Interviewer: The target is an HPt domain-containing protein: MKDMVDELPGLAKVRTRFLEMLVDRQALIAEHALSAWEGETLQDINGNLEAAKAILHQIAGTAGSLGFSDLGVAARSCESEVIAHLEGPDADLAICPGEIIYHMDLFVKQCEETLNTLA

The starting binder is a 119-residue nanobody: QVQLVETGGGLVQPGGSLRLSCAASGFTVDDHFMGWARQVPGKGLEWVSRIMISGMTSYQDSVKGRFTISRDNAKSTVYLQMNSLKPEDTAVYYCAKFDGFNKGASELWGQGTQVTVSS

The two are predicted to dock like this:
Amino acid sequence: MKDMVDELPGLAKVRTRFLEMLVDRQALIAEHALSAWEGETLQDINGNLEAAKAILHQIAGTAGSLGFSDLGVAARSCESEVIAHLEGPDADLAICPGEIIYHMDLFVKQCEETLNTLA
Amino acid sequence: QVQLVETGGGLVQPGGSLRLSCAASGFTVDDHFMGWARQVPGKGLEWVSRIMISGMTSYQDSVKGRFTISRDNAKSTVYLQMNSLKPEDTAVYYCAKFDGFNKGASELWGQGTQVTVSS
């Protein structure tokens, strides 16, 4: 998505606000993913996964309607994986799901690419 | 096939600096979680620093502010810049590749490079 000046009135402002928030949101997701991966207790692991899930949910709920459909789909995919872990058989073990951490980190890289390519 | 080779170790006085290099072959370093671990004499293996695919880094508390992990994807190399070295940093340092799809920790590391910090 290279040029957003052709949208409905007001949409460009909302899209700009979304991108401004995405800077902080992607950084927080990355921090939570790292903290979960390094976590040694159930609370550290799952607490950070819950926090990341909440941010992913917010992105997934808004990105598509603002013209960032690929980002929205990726956020929902990551959110769904976290939900499946937290509701699955391993949720009561102090086990960090490395594949989910990897996918969240890739999502963060996708956020950075989105932010860097809008010029 | 897939290999990690550490270099850059040596003897250095307290307060000195060293830069370790980890040459990777058979894969692209920025597609994986990479890191450094060390085996301190008389103790077990402990992690030192990690770099995620997104570029987010983490450090063991005892080396924060003194050590910096980095990578150069064009050279397939991971670095550990070690400043303000202390005698307790004496160890064999290993470069590590982590598999984010399997819960296993470092699945690949090299032969290690000796760092000795002594007066």

How does it sit?

Designer: Against a mostly helical patch. Every structure and outcome here comes from computation, not measurement. Numbering runs sequentially along each chain, without an antibody scheme.

The binder's Phe33, in CDR1, lies against target Trp37, Ile101, Tyr102 and Asp105. In CDR2, Ile53 and Ser54 hydrogen-bond to target Asp105, Arg50 and Ser58 engage target Glu38, and Met52 and Met56 cover target Leu34. From CDR3, Phe98 meets target Trp37 and Phe101 meets target Tyr102.

Interviewer: The first round puts isoleucine in place of Ser58, which touches target Leu34 and hydrogen-bonds to Glu38. Quick check on the prediction: gain, loss, or wash?

Designer: Loss. The variant cannot be placed reliably on the target. Isoleucine has no hydroxyl, so losing that hydrogen bond is a plausible cause.

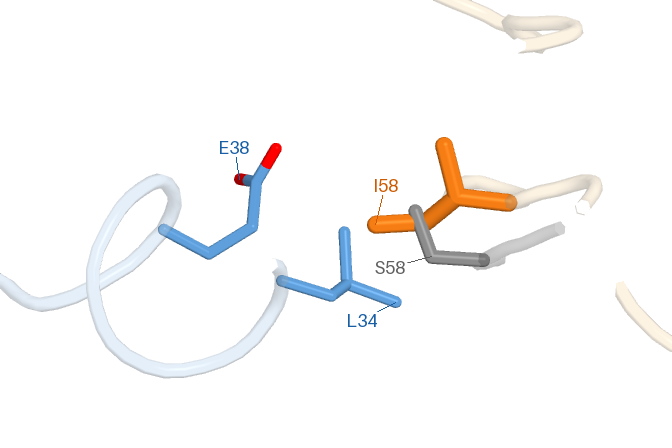
Isoleucine (orange) in place of binder Ser58 (gray), with target Leu34 and Glu38 (blue). Throughout, dashed lines are the polar contacts of just the one model drawn; the discussion ignores those that don't recur across predictions.

Interviewer: Next come tyrosine in place of Phe33, glutamate in place of Met52 and glutamine in place of Ser54. All three original residues contact target Asp105. Is the combination neutral for predicted binding?

Designer: No, it's detrimental, and the pose is uncertain. Glutamate might repel that aspartate, but this round cannot separate the three substitutions.

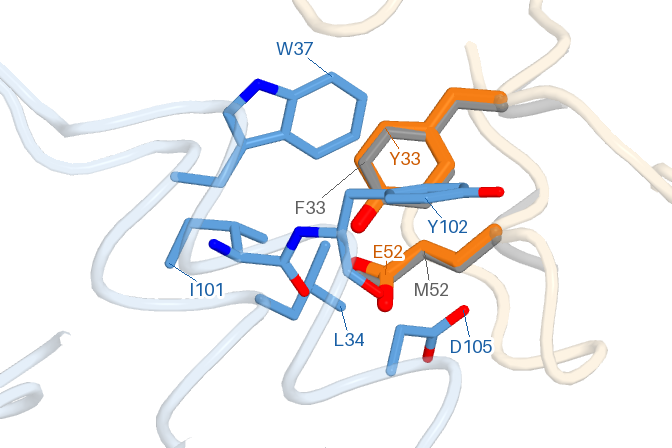
Tyrosine and glutamate in place of binder Phe33 and Met52, overlaid on the earlier pose beside target Leu34, Trp37 and Asp105.

Interviewer: Take isoleucine in place of Lys103, a CDR3 residue with no consistent target contact. Is predicted binding stronger or weaker?

Designer: Much stronger in the prediction, and this becomes the current lead. Ile103 rests against target Trp37, Gly98 and Tyr102. A branched hydrocarbon probably suits that aromatic surface better than a flexible, charged lysine.

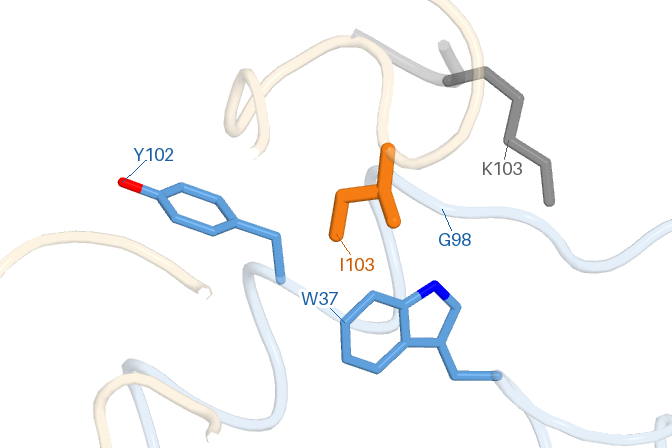
Isoleucine in place of binder Lys103, with the old binder overlaid on the new pose near target Trp37, Gly98 and Tyr102.

Interviewer: Now glycine in place of Ser54, which touches target Val108 and bonds to Asp105 through both backbone and side chain. Is it predicted to bind less well than the current lead?

Designer: Yes, far less well, with no dependable pose. Glycine removes the hydroxyl and may also loosen the backbone that supplies the other bond.

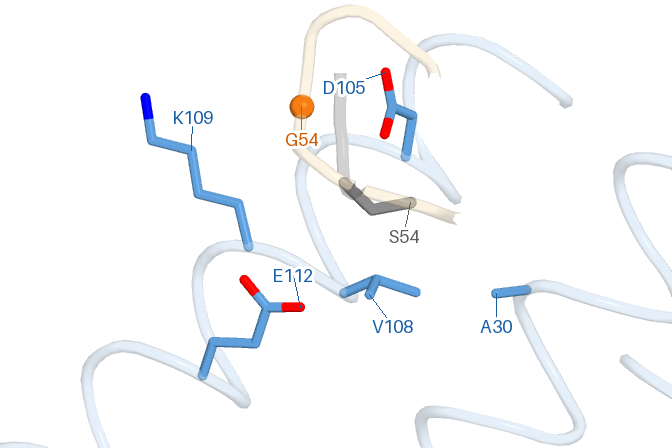
Glycine in place of binder Ser54, with target Asp105, Val108 and Lys109.

Interviewer: Consider tyrosine alone in place of Phe33, whose ring meets target Trp37, Tyr102 and Asp105. Would modelled binding be worse or better?

Designer: Much worse. No clear arrangement emerges. Tyrosine adds only a hydroxyl, which suggests there is little room, or no suitable partner, at the ring's tip.

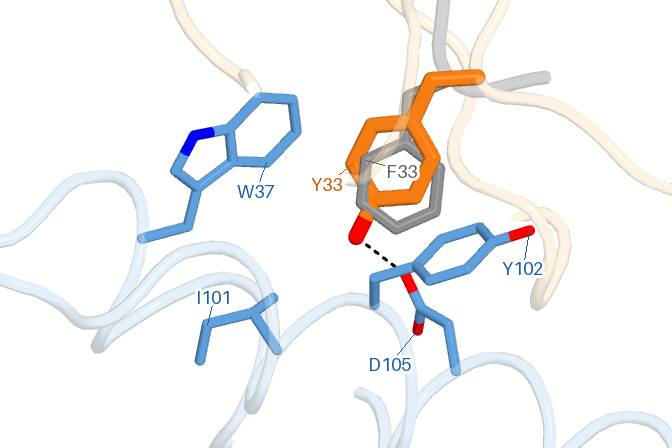
Tyrosine in place of binder Phe33, with target Trp37, Ile101, Tyr102 and Asp105.

Interviewer: This round combines leucine in place of Phe33, phenylalanine in place of Met52 and threonine in place of Met56. Beside that same aromatic patch, both methionines touch target Leu34. Is this a stronger predicted binder?

Designer: No, it's predicted to be far weaker, and its placement is unresolved. Reshaping three contacting side chains may spoil the fit, though none can be blamed individually.

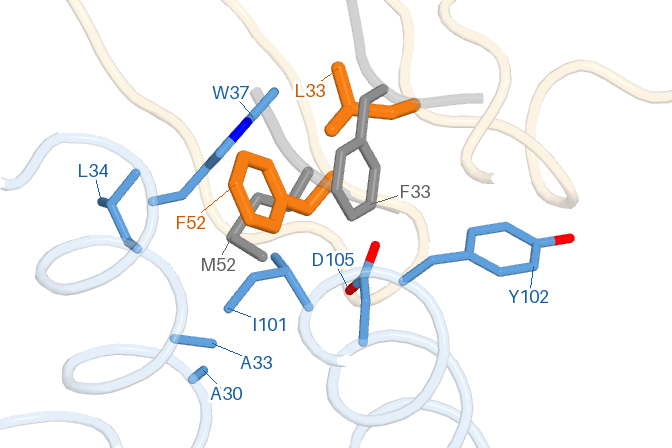
Phenylalanine and leucine in place of binder Met52 and Phe33, with target Leu34, Trp37 and Tyr102.

Interviewer: What about methionine in place of Arg50, which in the current lead leans on target Trp37? A computed gain, loss, or wash?

Designer: Loss. Met50 still reaches that tryptophan, but binder Phe33 and Phe98 lose it, and Ser58 loses target Leu34. The binder's Asp61 also approaches target Glu40, a like charge. The substitution seems to shift the surrounding interface.

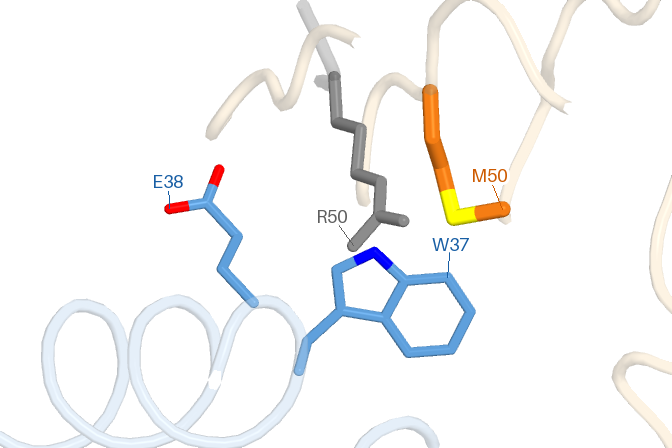
Methionine in place of binder Arg50, with target Trp37 and Glu38.

Interviewer: Then arginine in place of Met52, which nestles among target Ala33, Leu34, Trp37 and Asp105. Is that neutral for modelled binding?

Designer: No, it's highly detrimental, leaving no trustworthy pose. Despite the nearby aspartate, this spot is largely nonpolar and probably accommodates a bulky, charged group poorly.

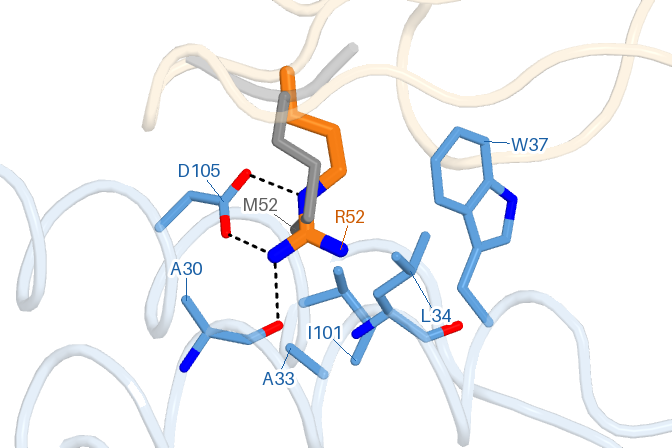
Arginine in place of binder Met52, with target Ala33, Leu34, Trp37 and Asp105.

Interviewer: Try methionine in place of Phe101, which now only grazes target Glu99. Stronger or weaker predicted binding?

Designer: Neither; about equal, so the current lead keeps phenylalanine. Met101 makes fuller contact with that glutamate to no evident benefit, suggesting that this position contributes little.

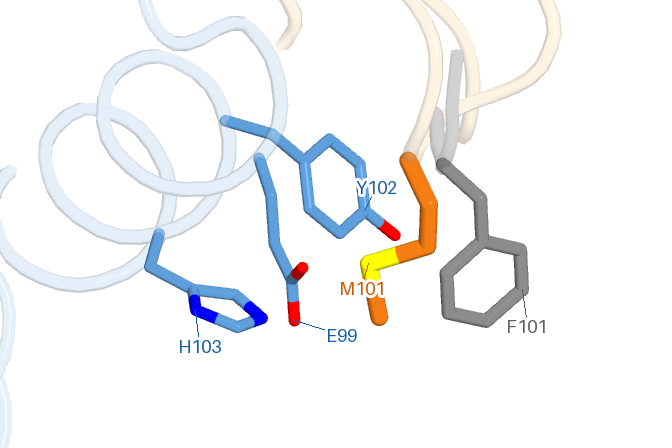
Methionine in place of binder Phe101, with target Glu99, Tyr102 and His103.

Interviewer: Next are valine in place of Ser54, aspartate in place of Ser58 and valine in place of Phe101. The serines bond to target Asp105 and Glu38 respectively, and the ring skims Glu99. Is this expected to bind less well?

Designer: Yes, by a wide margin, and its contacts are uncertain. Both hydroxyls disappear, and aspartate could repel target Glu38, but the individual costs are unknown.

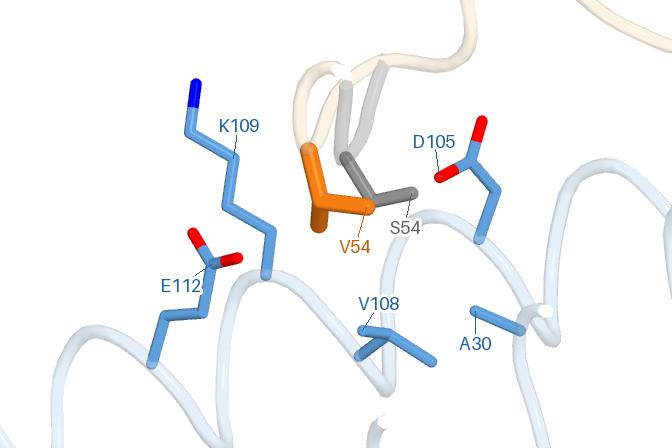
Valine in place of binder Ser54, with target Asp105, Val108 and Lys109.

Interviewer: Suppose glutamate goes in place of Ile53, which touches target Tyr102, Leu106 and Lys109 while its backbone bonds to Asp105. Worse or better for computed binding?

Designer: Far worse, without a convincing pose. Any attraction to target Lys109 is probably outweighed by losing nonpolar packing and bringing another acid near Asp105.

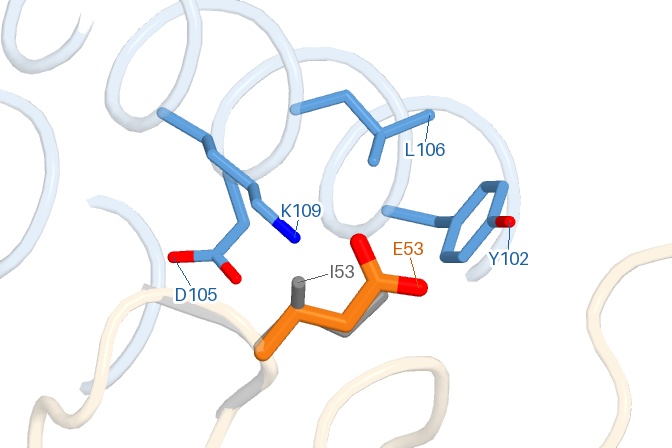
Glutamate in place of binder Ile53, overlaid on the earlier pose with target Tyr102, Asp105, Leu106 and Lys109.

Interviewer: Now valine in place of that same Ile53, leucine in place of Met56 and histidine in place of Phe98. Met56 touches target Ala30, Glu31 and Leu34, and Phe98 touches target Trp37. Is the variant predicted to be stronger?

Designer: No, the prediction is weaker. Val53 loses target Lys109 and Leu56 loses target Glu31, while His98 retains Trp37. Shorter reach may matter, although no substitution is isolated.

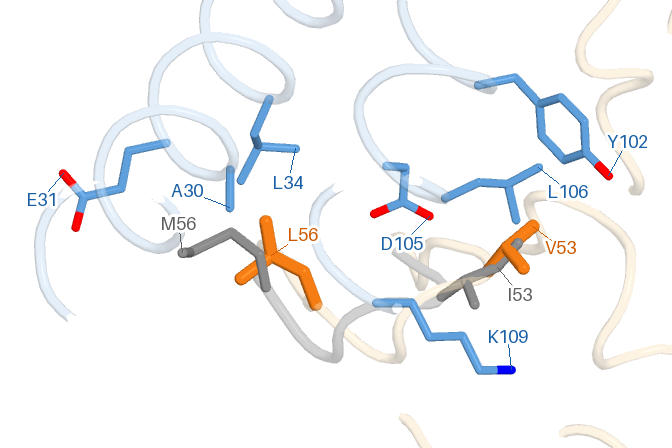
Valine and leucine in place of binder Ile53 and Met56, with target Glu31, Leu34, Tyr102 and Lys109.

Interviewer: How about lysine in place of Ser54, the hydrogen-bond partner of target Asp105? Predicted gain, loss, or wash?

Designer: A large loss, with no settled placement. A salt bridge is conceivable, but lysine is probably too long to reproduce serine's close bonding geometry.

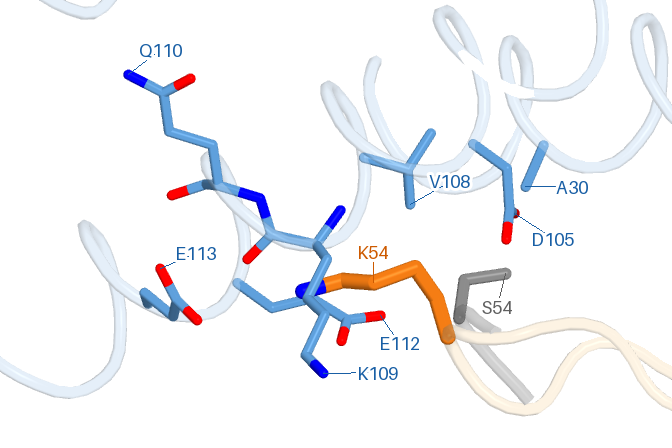
Lysine in place of binder Ser54, overlaid on the earlier pose with target Asp105, Val108, Lys109 and Glu112.

Interviewer: Take alanine in place of Thr57, a CDR2 residue that just brushes target Leu34. Is that neutral for predicted binding?

Designer: No, it's beneficial, and Ala57 joins Ile103 in the current lead. Alanine makes the same glancing contact, while binder Met52 gains target Ala30. The loop may settle differently, but position 57's own contacts don't explain the gain.

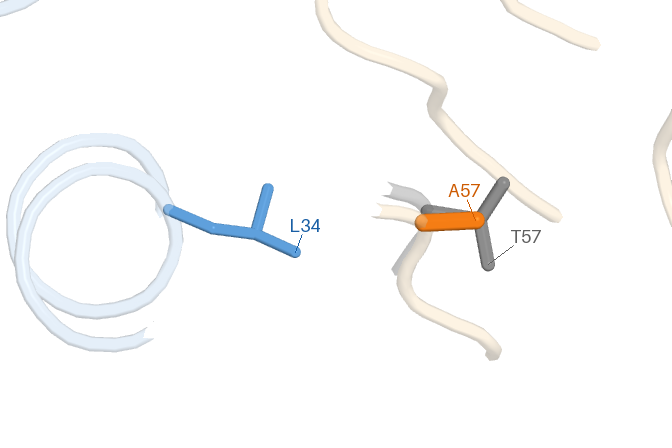
Alanine in place of binder Thr57, with target Leu34.

Interviewer: This round has tryptophan in place of Phe33, glutamine in place of Arg50 and methionine in place of Ala57. Phe33 meets target Trp37, Ile101, Tyr102 and Asp105, Arg50 meets Trp37 and Glu38, and Ala57 skims Leu34. Stronger or weaker, as modelled?

Designer: Stronger, as modelled, and all three enter the current lead. Trp33 keeps those neighbours and adds a hydrogen bond to target Asp105. Gln50 hydrogen-bonds to target Trp37, while Met57 stays peripheral. Nearby, binder Met56 gains target Ala33 and Asp105, as Met52 loses target Ala30, Ala33 and Leu34. The new bonds plausibly help, but the credit belongs to the set.

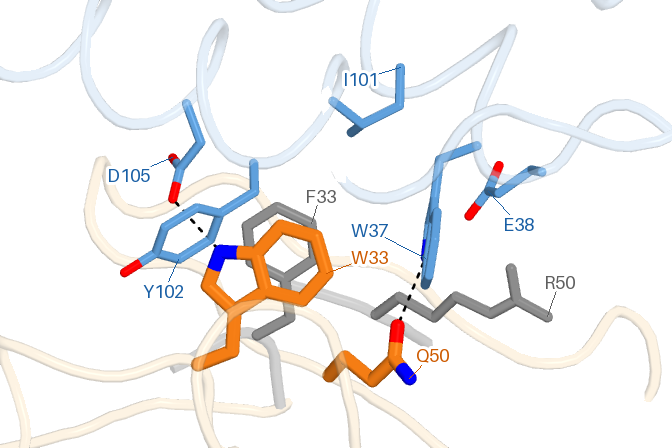
Tryptophan and glutamine in place of binder Phe33 and Arg50, with target Trp37, Glu38, Tyr102 and Asp105.

Interviewer: Then isoleucine in place of Trp33, asparagine in place of Ser58 and tyrosine in place of Gly100. Trp33 bonds to target Asp105 and Ser58 to Glu38, while Gly100, in CDR3, grazes Tyr102. Is this predicted to bind less well?

Designer: Yes, far less well, and no reliable structure results. Losing the indole ring could hurt, as could crowding at the other two sites.

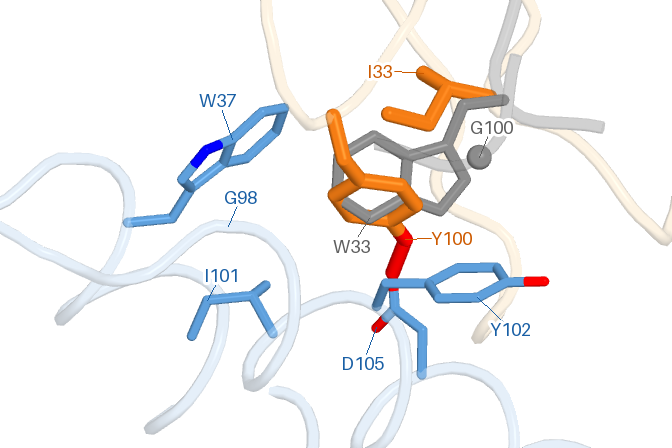
Isoleucine and tyrosine in place of binder Trp33 and Gly100, with target Trp37, Tyr102 and Asp105.

Interviewer: Consider tyrosine in place of Met56, which now lies against target Ala30, Ala33 and Asp105. Would expected binding be worse or better?

Designer: Much worse. Of those target residues, Tyr56 keeps only Ala30. A rigid ring probably cannot follow the surface as flexible methionine does.

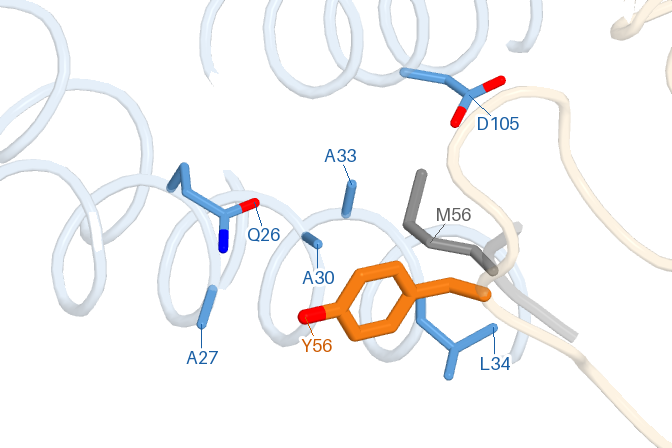
Tyrosine in place of binder Met56, with target Ala30, Ala33, Leu34 and Asp105.

Interviewer: And leucine in place of Trp33, which covers target Trp37, Ile101 and Tyr102 and bonds to Asp105? A stronger binder by prediction?

Designer: No, it's predicted to be far weaker, with its position on the target unclear. Leucine is hydrophobic but offers neither a broad ring nor a side-chain hydrogen-bond donor, which likely explains the drop.

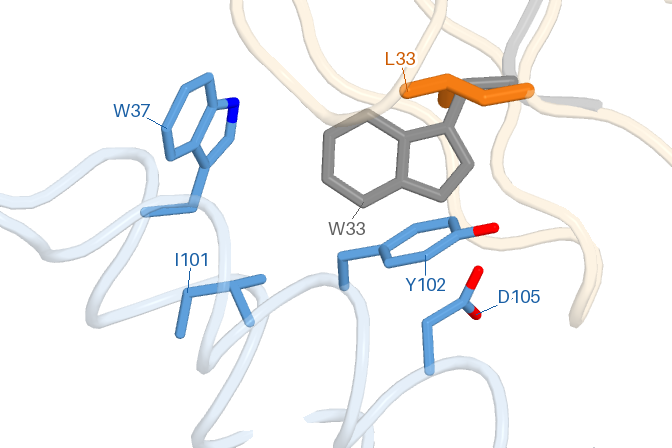
Leucine in place of binder Trp33, with target Trp37, Ile101, Tyr102 and Asp105.

Interviewer: Which design comes out best overall?

Designer: The one with tryptophan in place of Phe33, glutamine in place of Arg50, methionine in place of Thr57 and isoleucine in place of Lys103. Its predicted binding is far better than the start's, and its interface is modelled with confidence.

Its sequence is: QVQLVETGGGLVQPGGSLRLSCAASGFTVDDHWMGWARQVPGKGLEWVSQIMISGMMSYQDSVKGRFTISRDNAKSTVYLQMNSLKPEDTAVYYCAKFDGFNIGASELWGQGTQVTVSS

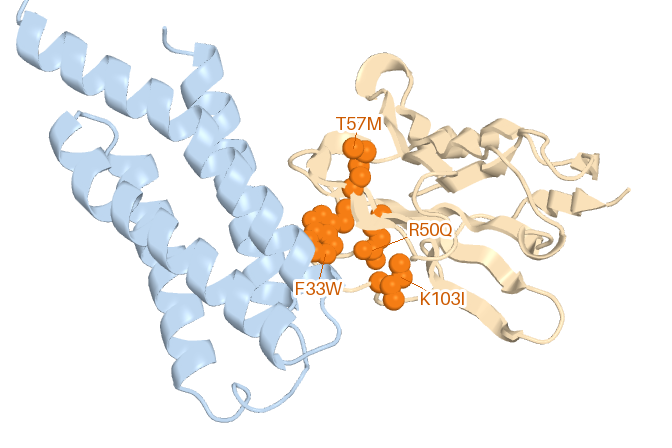
The whole final complex, with the target pale blue, the binder pale orange and side chains that differ from the start as orange spheres.

Interviewer: What does this target want from a binder?

Designer: The predictions favor an interface built around target Trp37, Tyr102 and Asp105. Binder position 33 does best with phenylalanine or tryptophan, the latter seen only alongside Gln50 and Met57. Ile53 and the small, polar Ser54 hold target Asp105, flexible methionines at 52 and 56 fit the adjoining surface, and Ser58 bonds to target Glu38. Isoleucine is strongly preferred over lysine at binder position 103, although it is not among the final model's main contacts.

On the binder, the predictions argue against tyrosine or leucine at 33, methionine at 50, arginine at 52, glutamate at 53, tyrosine at 56, and giving up either serine at 54 or 58. Here they favor close fit and well-placed hydrogen bonds over adding a charge just because an opposite one lies nearby.